Reading a minibinder's interface with an HMA domain-containing protein

The starting design is a 94-residue minibinder that lays its second and third helices against the target, an HMA domain-containing protein from Bacillota. Every structure and binding outcome here comes from computation, and none has been measured.

Target sequence: MMIPVSKWDFIMKAVSVRSYLPGRIRLQSNRLVNNKSLSAQVYQYISSYKEIDTVEVNTVTGSVLLMYKPQILRSNRELAEIEHYIRTHVERRP

Starting design: SKLEKEIRKLQREFRKVVRELRKLIERELKKDPKYKKYLIEFNFLYASAQQFKEEVKALGKLSKKDAEDLIEFLLNLIHILKELRKRLEKAIAQ

Modelled complex:
């Protein structure tokens, strides 16, 4: 039997990390392309975190842009751990 | 087939877990808006499952690998929903 996975493991398997800068993260998921329903739920879920200032979901490209203040996001242990994961898993670009 | 039987079993379990969790969240949200974040997370997980269901349907016939991937997806999703329920139950008890 597989070891149980956290929700963040589940989420991060469905996206690639296109870019990382402190305070600015771009994620990519083909599942968001032309999918207004899922994109709206992604937007609502990420926006529910008070530590995140801006969320933009592009249903044409499947891109998610996140902006935040690093010191505020890092005060939330859960989000700090995800930020660290993202920083270390930026997908190489052509 | 054996994999198809397992998939149907997991789909039944998924529907049961979803039904029970939705009822609990909606009940508690009526009492206190602080529980809204649980509804938001639930809606995101449910939308992700519906998108995956549509992707599987679009494939038509499932290879052995596709069936195994679907089983893994359902197991992980059921686990994540049960963890969300546990977090909510803990919050209610406090």
């Amino acid at each position: 039997m597989m070891i149980p996975v956290s929700k963040w493991d589940f989420i991060m398997k469905a996206v690639s990390v296109r870019s990382y800068l402190p305070g600015r993260i771009r994620l990519q998921s083909n599942r968001l392309v032309n999918n207004k329903s899922l994109s709206a739920q992604v937007y609502q879920y990420i926006s529910s975190y008070k530590e995140i200032d801006t969320v933009e979901v592009n249903t044409v490209t499947g891109s998610v842009l996140l902006m935040y203040k690093p010191q505020i996001l890092r005060s939330n242990r859960e989000l700090a751990e995800i930020e660290h994961y993202i920083r270390t898993h930026v997908e190489r670009r052509p | 087939s054996k994999l198809e039987k397992e998939i149907r079993k997991l789909q039944r379990e998924f529907r049961k877990v979803v039904r029970e969790l939705r009822k609990l969240i909606e009940r508690e949200l009526k009492k206190d808006p602080k529980y809204k974040k649980y509804l938001i997370e639930f809606n995101f997980l449910y939308a992700s499952a519906q998108q995956f269901k549509e992707e599987v349907k679009a494939l038509g016939k499932l290879s052995k690998k596709d069936a195994e991937d679907l089983i893994e997806f359902l197991l992980n999703l059921i686990h994540i929903l049960k963890e969300l329920r546990k977090r909510l139950e803990k919050a209610i008890a406090q």

On the binder's second helix, Ile40, Glu41 and Phe44 gather around target Tyr45, and Glu41 also forms a salt bridge with target Lys7. Farther along, Ala47 meets target Gln41, Gln51 reaches target Asn35, and Glu55 pairs with target Arg31. On the third helix, Phe73, Leu77 and Ile80 surround target Phe10, while Asn76 and His79 lie against a loop near the target's amino terminus.

Each mutant is made from, and compared with, the baseline, meaning the best design so far. All changes are in the binder.

Problem. Assess whether the Gln51→Glu mutant is likely to gain or lose affinity for the target.

Solution. It is predicted to lose a great deal. Gln51 hydrogen-bonds to target Asn35 and rests against target Arg31 and Leu38. Glutamate has nearly the same shape, but carries a charge and cannot donate a hydrogen bond. The mutant cannot be placed reliably on the target, so a need for the neutral amide is only an inference.

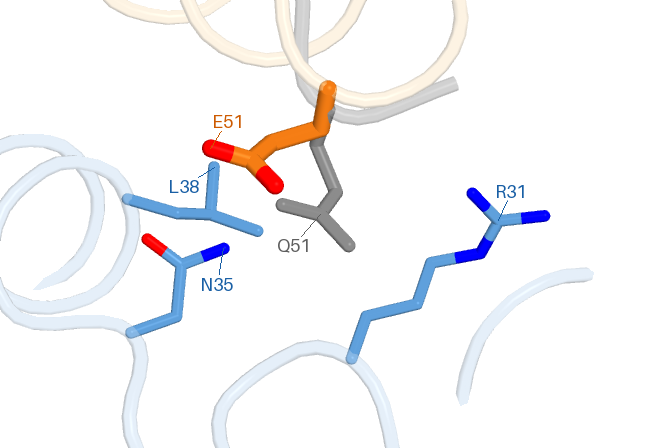
Gln51→Glu is shown with the old side chain in gray, the new one in orange, and target Arg31, Asn35 and Leu38 in blue. Only one of the repeated predictions is pictured each time, with dashes for its possible hydrogen bonds; the text follows the consensus of the predictions, so the two can differ.

Problem. Is Ala47→Gln a gain or a loss for binding, in your view?

Solution. A predicted loss. Ala47 sits on the second helix with its methyl group against target Gln41. No dependable bound arrangement emerges for the mutant, perhaps because there is too little room for a longer side chain.

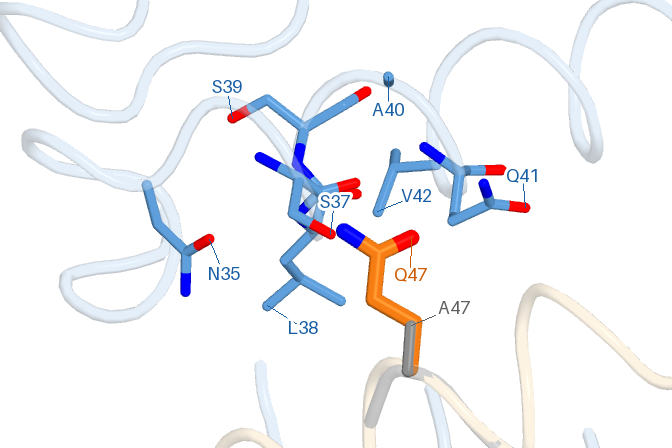
Ala47→Gln is laid onto the earlier design's pose, among target residues Asn35 and Ser37 through Val42.

Problem. For Phe52→Trp + Asn76→Trp, in which direction does binding move, if at all?

Solution. Downward: modelled binding deteriorates. In the baseline, Phe52 on the second helix only grazes target Arg31, while Asn76 on the third lies against target Val5. Either bulky tryptophan might crowd its surroundings, but their placement is uncertain and neither can be singled out.

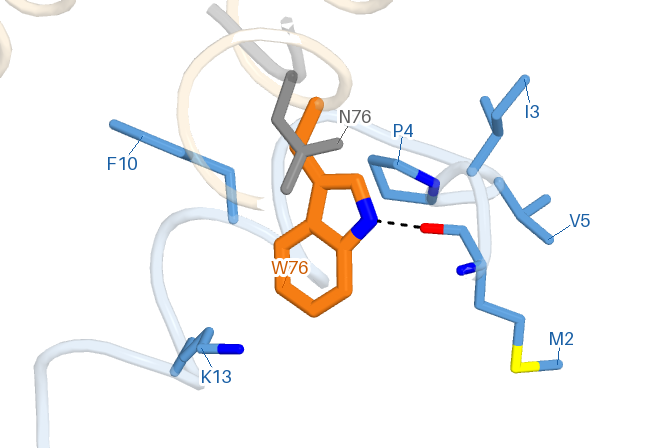
Asn76→Trp is shown with target Met2, Ile3, Pro4, Val5, Phe10 and Lys13.

Problem. Tell me whether Glu41→Asp affects how the binder binds.

Solution. It seems to: predicted binding weakens. Glu41 leans on target Tyr45 and Lys7 and pairs with the lysine's charge. Aspartate keeps the negative charge but is one carbon shorter. Reach may therefore matter, although the mutant's structure is too uncertain to confirm it.

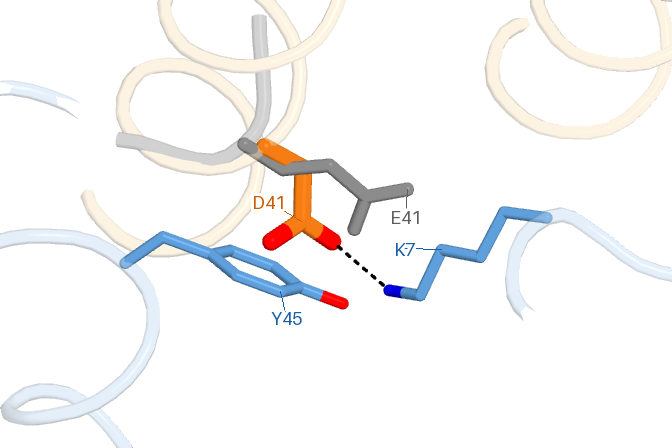
Glu41→Asp is shown with target Lys7 and Tyr45.

Problem. Does the Ile40→Asn + Gln51→Glu mutant hold the target more tightly?

Solution. No, its predicted grip loosens greatly, with no clear position on the target. Ile40 ordinarily covers target Gln44, Tyr45 and Ser48, and asparagine offers less nonpolar surface for that job. However, Gln51→Glu already does great harm alone, so this pair says little about position 40.

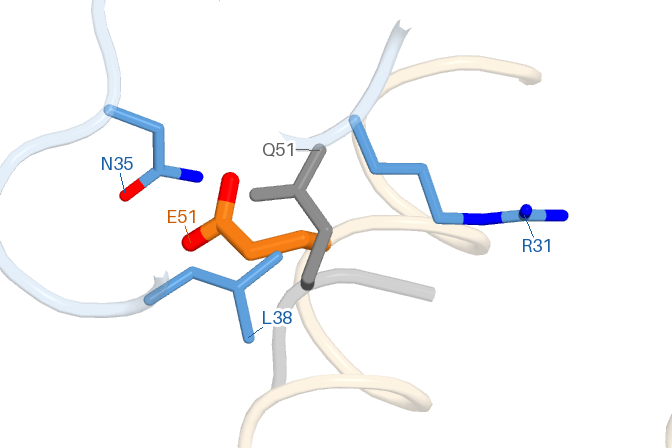
Gln51→Glu is shown with target Arg31, Asn35 and Leu38.

Problem. Assess whether Ala47→Phe is likely to raise or lower affinity.

Solution. It is expected to lower it sharply. A large ring replaces the methyl group facing target Gln41, and the complex again lacks a trustworthy arrangement. Polar glutamine and nonpolar phenylalanine both lose here, the larger one by more, which suggests that size is the difficulty.

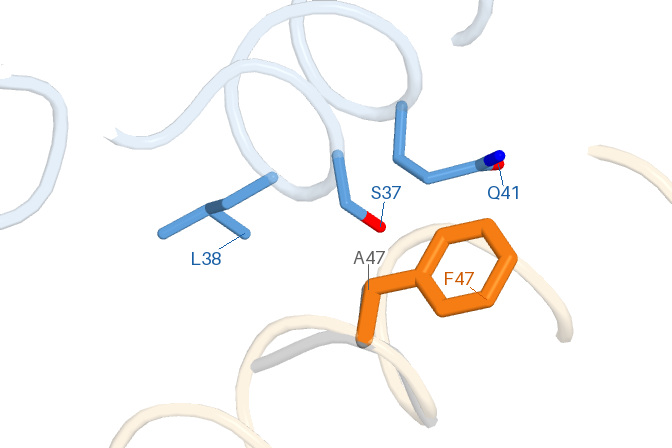
Ala47→Phe is laid onto the earlier design's pose, beside target Ser37, Leu38 and Gln41.

Problem. Would you call Leu75→Val + Leu77→Ile a gain or a loss?

Solution. A predicted gain, and both third-helix changes enter the baseline. Leu75 has no consistent partner on the target, whereas Val75 just brushes target Met2. Ile77 meets target Phe10, as the leucine does. Its different branching may fit the ring better, but these small differences do not establish which change helps.

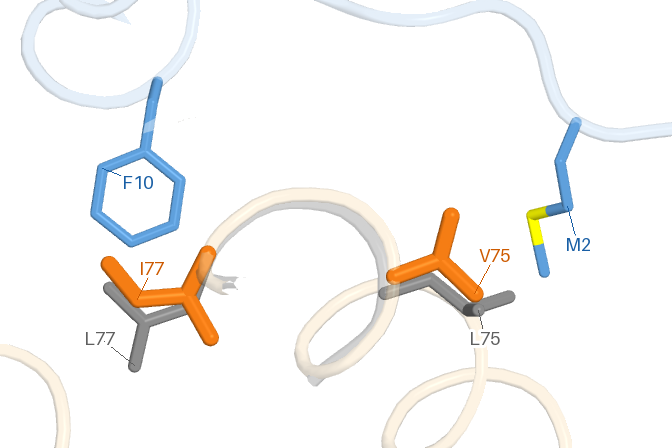
Leu75→Val + Leu77→Ile is shown with target Met2 and Phe10.

Problem. For Ile80→Thr, indicate the direction of any change in binding.

Solution. Steeply downward, in the prediction. From the third helix, Ile80 nestles against target Ser6, Lys7 and Phe10. Threonine also branches near the backbone, but is smaller and brings a hydroxyl. Lost hydrophobic packing is a plausible cause, though there is no reliable mutant complex to inspect.

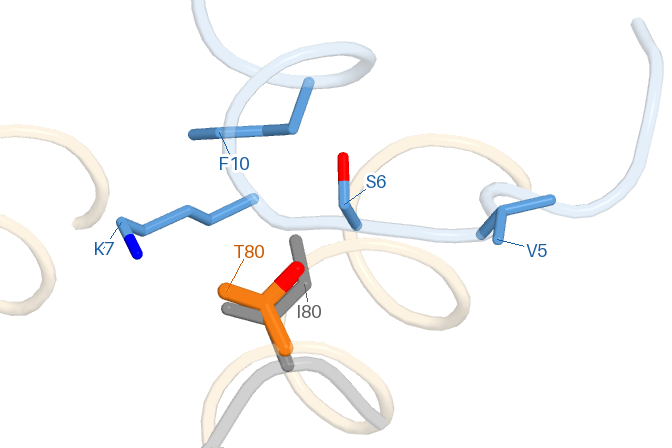
Ile80→Thr is shown with target Val5, Ser6, Lys7 and Phe10.

Problem. Tell me whether Phe44→Met + Glu72→Ala affects binding.

Solution. It seems to: computed binding weakens greatly. Phe44 fits against target Ile11, Val42 and Tyr45, and methionine lets go of Val42. On the third helix, Ala72 gives up glutamate's salt bridge with target Lys13 and only skims target Ile3.

The whole binder also shifts. Among other rearrangements, target Gln41 trades binder Ala47 for Ile40 and Asn43, and binder Glu41 leaves target Tyr45. The missing ring, the missing charge or both could be responsible.

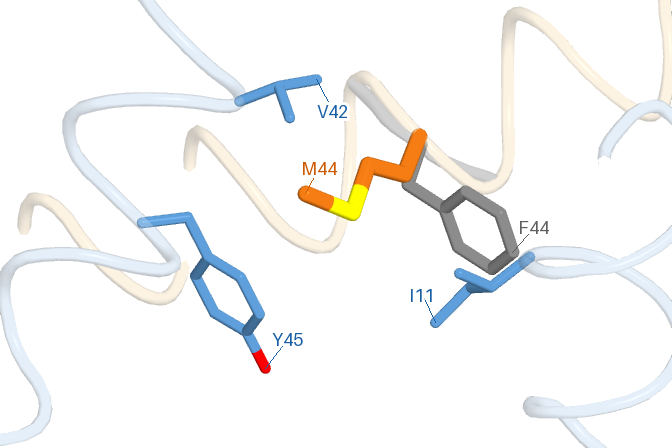
Phe44→Met is shown with target Ile11, Val42 and Tyr45, the old binder laid onto the new pose.

Problem. Does the Gln51→Asn mutant hold on more tightly?

Solution. Seemingly not; its modelled grip loosens. Asparagine keeps the hydrogen bond to target Asn35 and the contact with target Leu38, but no longer lies against target Arg31. Together with the glutamate result, this suggests that both glutamine's amide and its length suit the site.

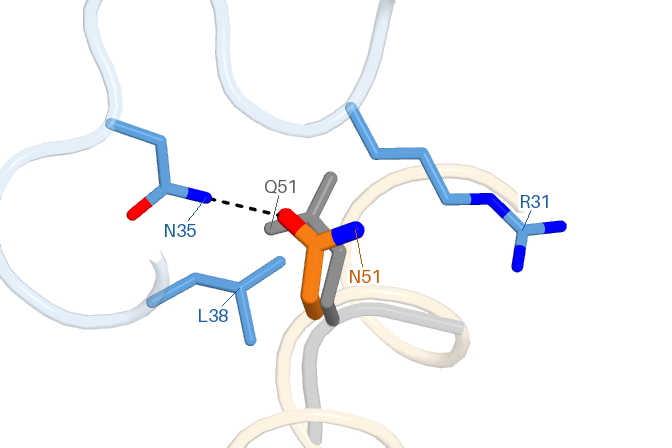
Gln51→Asn is shown with target Arg31, Asn35 and Leu38.

Problem. Assess whether the Leu70→Glu mutant is likely to gain or lose affinity.

Solution. It is predicted to gain, and Glu70 joins the baseline. Neither side chain at this third-helix position makes lasting contact with the target, so the contacts do not explain the result. An indirect effect of the added negative charge is one possibility.

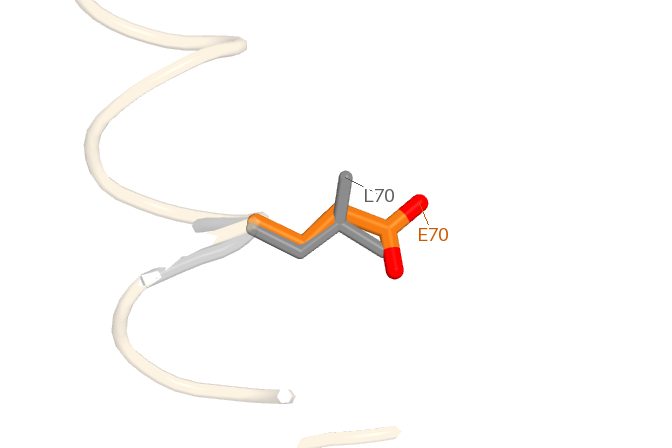
Leu70→Glu is shown with no target residue close enough to be drawn.

Problem. In your view, is binder Ser48→Ile a gain or a loss?

Solution. A large predicted gain, and Ile48 is carried forward. The small, polar serine on the second helix hardly reaches target Phe10 and Leu38. Isoleucine settles against target Phe10, probably extending the hydrophobic cover that the third helix gives this ring. Elsewhere, binder Glu55 gains packing against target Arg31, and binder Asn76 gains a hydrogen bond to the backbone of target Val5.

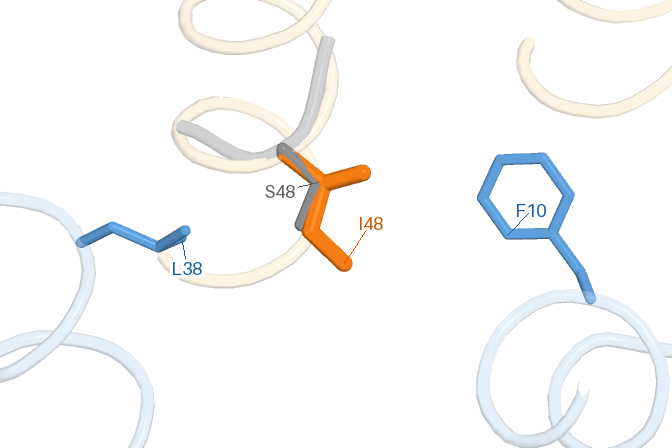
Ser48→Ile is shown with target Phe10 and Leu38.

Problem. For Glu55→Asp + Asn76→Asp, which way does binding move?

Solution. Far downward, as computed. Asp55 keeps the salt bridge with target Arg31 but loses the packing against it. Asp76 stays against target Val5 and Phe10, but trades the backbone hydrogen bond for a salt bridge with target Lys13, which binder Glu72 now pairs with too. The new charge pairs apparently do not make up for what is lost, though the cost cannot be divided between the changes.

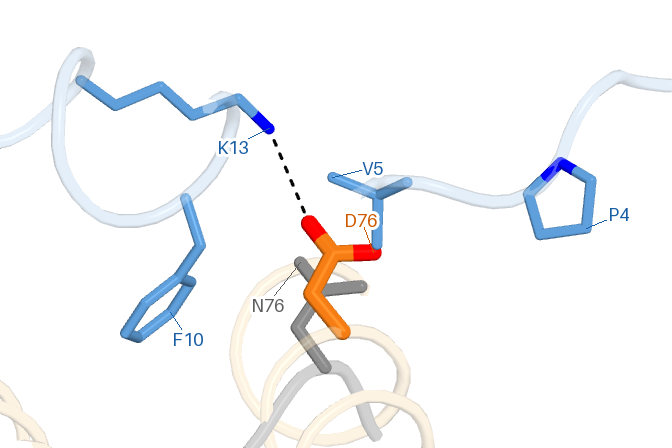
Asn76→Asp is shown with target Pro4, Val5, Phe10 and Lys13.

Problem. Tell me whether Glu41→Arg makes a difference to binding.

Solution. It appears to: predicted binding is much weaker. Arginine stays against target Tyr45 and even reaches target Tyr49, packing and hydrogen-bonding there. But the salt bridge with target Lys7 disappears, and binder Asn76 and Ile80 lose their packing against target Val5 and Ser6, respectively. Since aspartate also loses, this site seems to favor negative charge at glutamate's length.

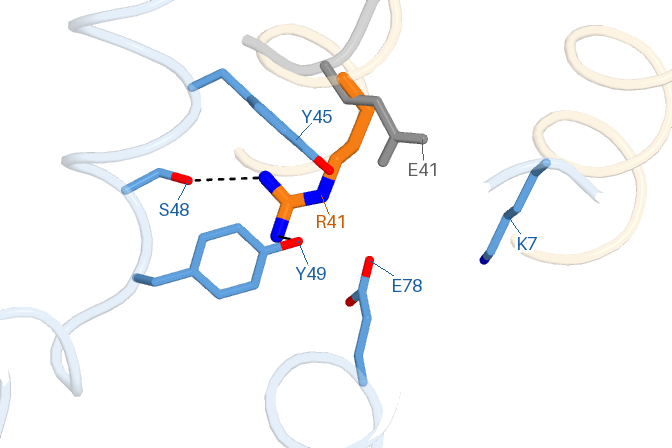
Glu41→Arg is shown with target Lys7, Tyr45, Ser48, Tyr49 and Glu78.

Problem. Does Glu55→Val tighten the binder's hold?

Solution. No, the predicted hold is far looser. Glu55 lies along target Arg31 and pairs with its charge, while the short, neutral valine finds no regular partner. Binder Asn76 also loses its hydrogen bond to the target backbone. With only one change made, the result points to the importance of engaging that arginine.

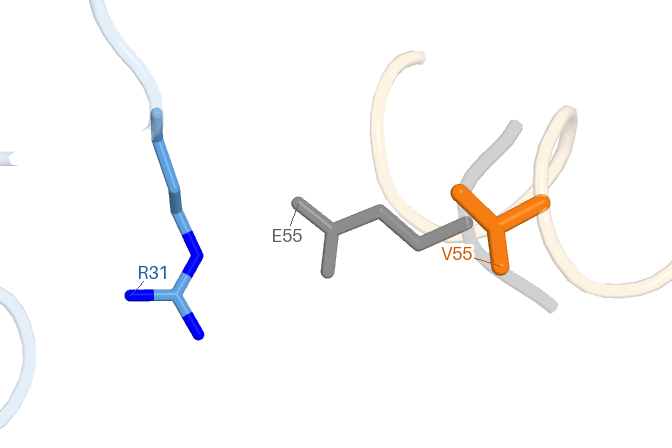
Glu55→Val is shown with target Arg31.

Problem. Assess whether Asn43→Tyr + Glu55→Ala is likely to raise or lower affinity.

Solution. It is expected to lower it greatly. On the second helix, position 43 only grazes target Gln41 with either side chain. Ala55 loses hold of target Arg31, and the hydrogen bonds from binder Gln51 and Asn76 vanish too. The valine result makes position 55 the likelier cause, without clearing the tyrosine.

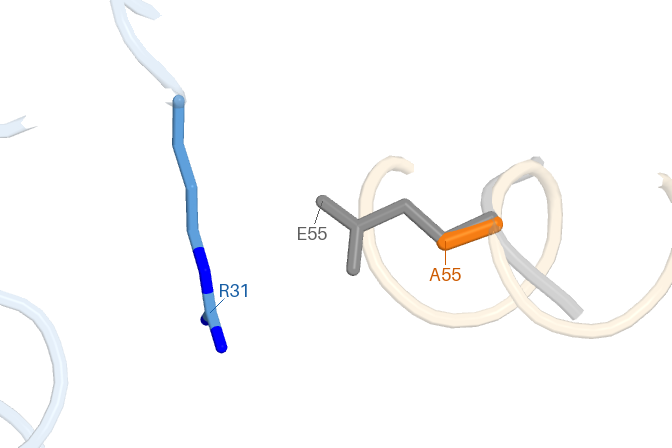
Glu55→Ala is shown with target Arg31.

Problem. Would you judge His79→Glu + Leu81→Phe a gain or a loss?

Solution. A predicted loss. His79 rests on target Pro4, a contact glutamate does not maintain, while neither residue at nearby position 81 consistently meets the target. The second helix picks up some packing, but binder Glu72 leaves target Met2 and binder Asn76 loses its backbone hydrogen bond. Either change may be unsettling the third helix along the target's loop.

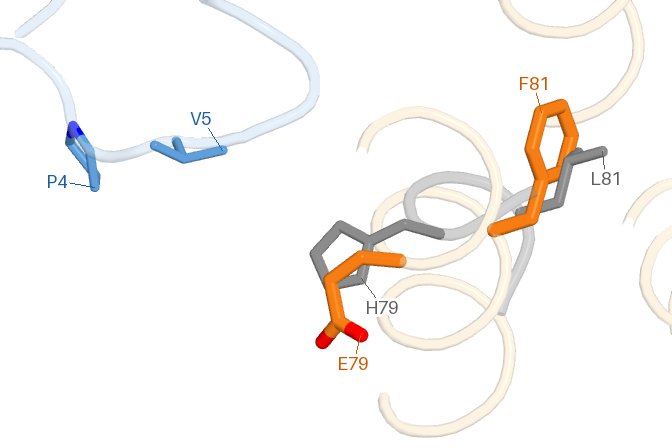
His79→Glu + Leu81→Phe is shown with target Pro4 and Val5.

The best design of the series carries Ser48→Ile + Leu70→Glu + Leu75→Val + Leu77→Ile. Its predicted binding is far better than that of the starting design, and its interface is modelled with confidence.

Final design: SKLEKEIRKLQREFRKVVRELRKLIERELKKDPKYKKYLIEFNFLYAIAQQFKEEVKALGKLSKKDAEDEIEFLVNIIHILKELRKRLEKAIAQ

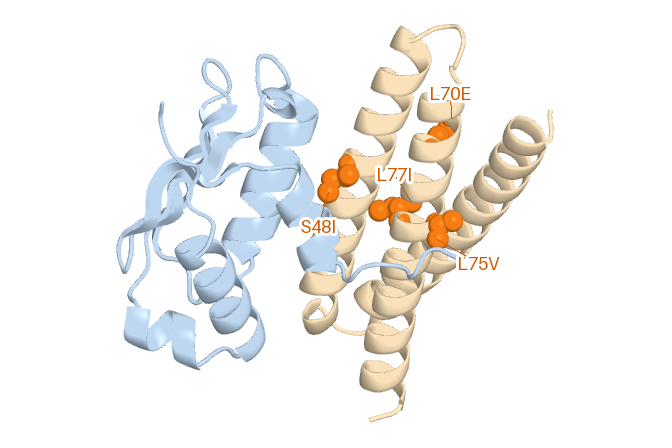
The whole final complex is shown with the target in pale blue, the binder in pale orange, and side chains that differ from the start as orange spheres.

What, then, does this target want from a binder? The predictions favor hydrophobic cover for target Phe10, supplied by binder Ile48, Phe73, Ile77 and Ile80, with the clearest evidence at 48 and 80. They also favor polar side chains of matching chemistry and length: glutamate at 41 for target Lys7, glutamate at 55 for target Arg31, and glutamine at 51 for target Asn35. Position 47 does best kept small.

Paired changes give more tentative support to binder Ile40 and Phe44 beside target Tyr45, and to binder Glu72, Asn76 and His79 along the target's amino-terminal loop. Binder Glu70 is favored for reasons the contacts leave open, and Val75 is seen only together with Ile77. The predictions argue against bulk at 47, a small polar residue at 48 or 80, a shorter side chain or altered charge at 41 or 51, and removal of the acid at 55.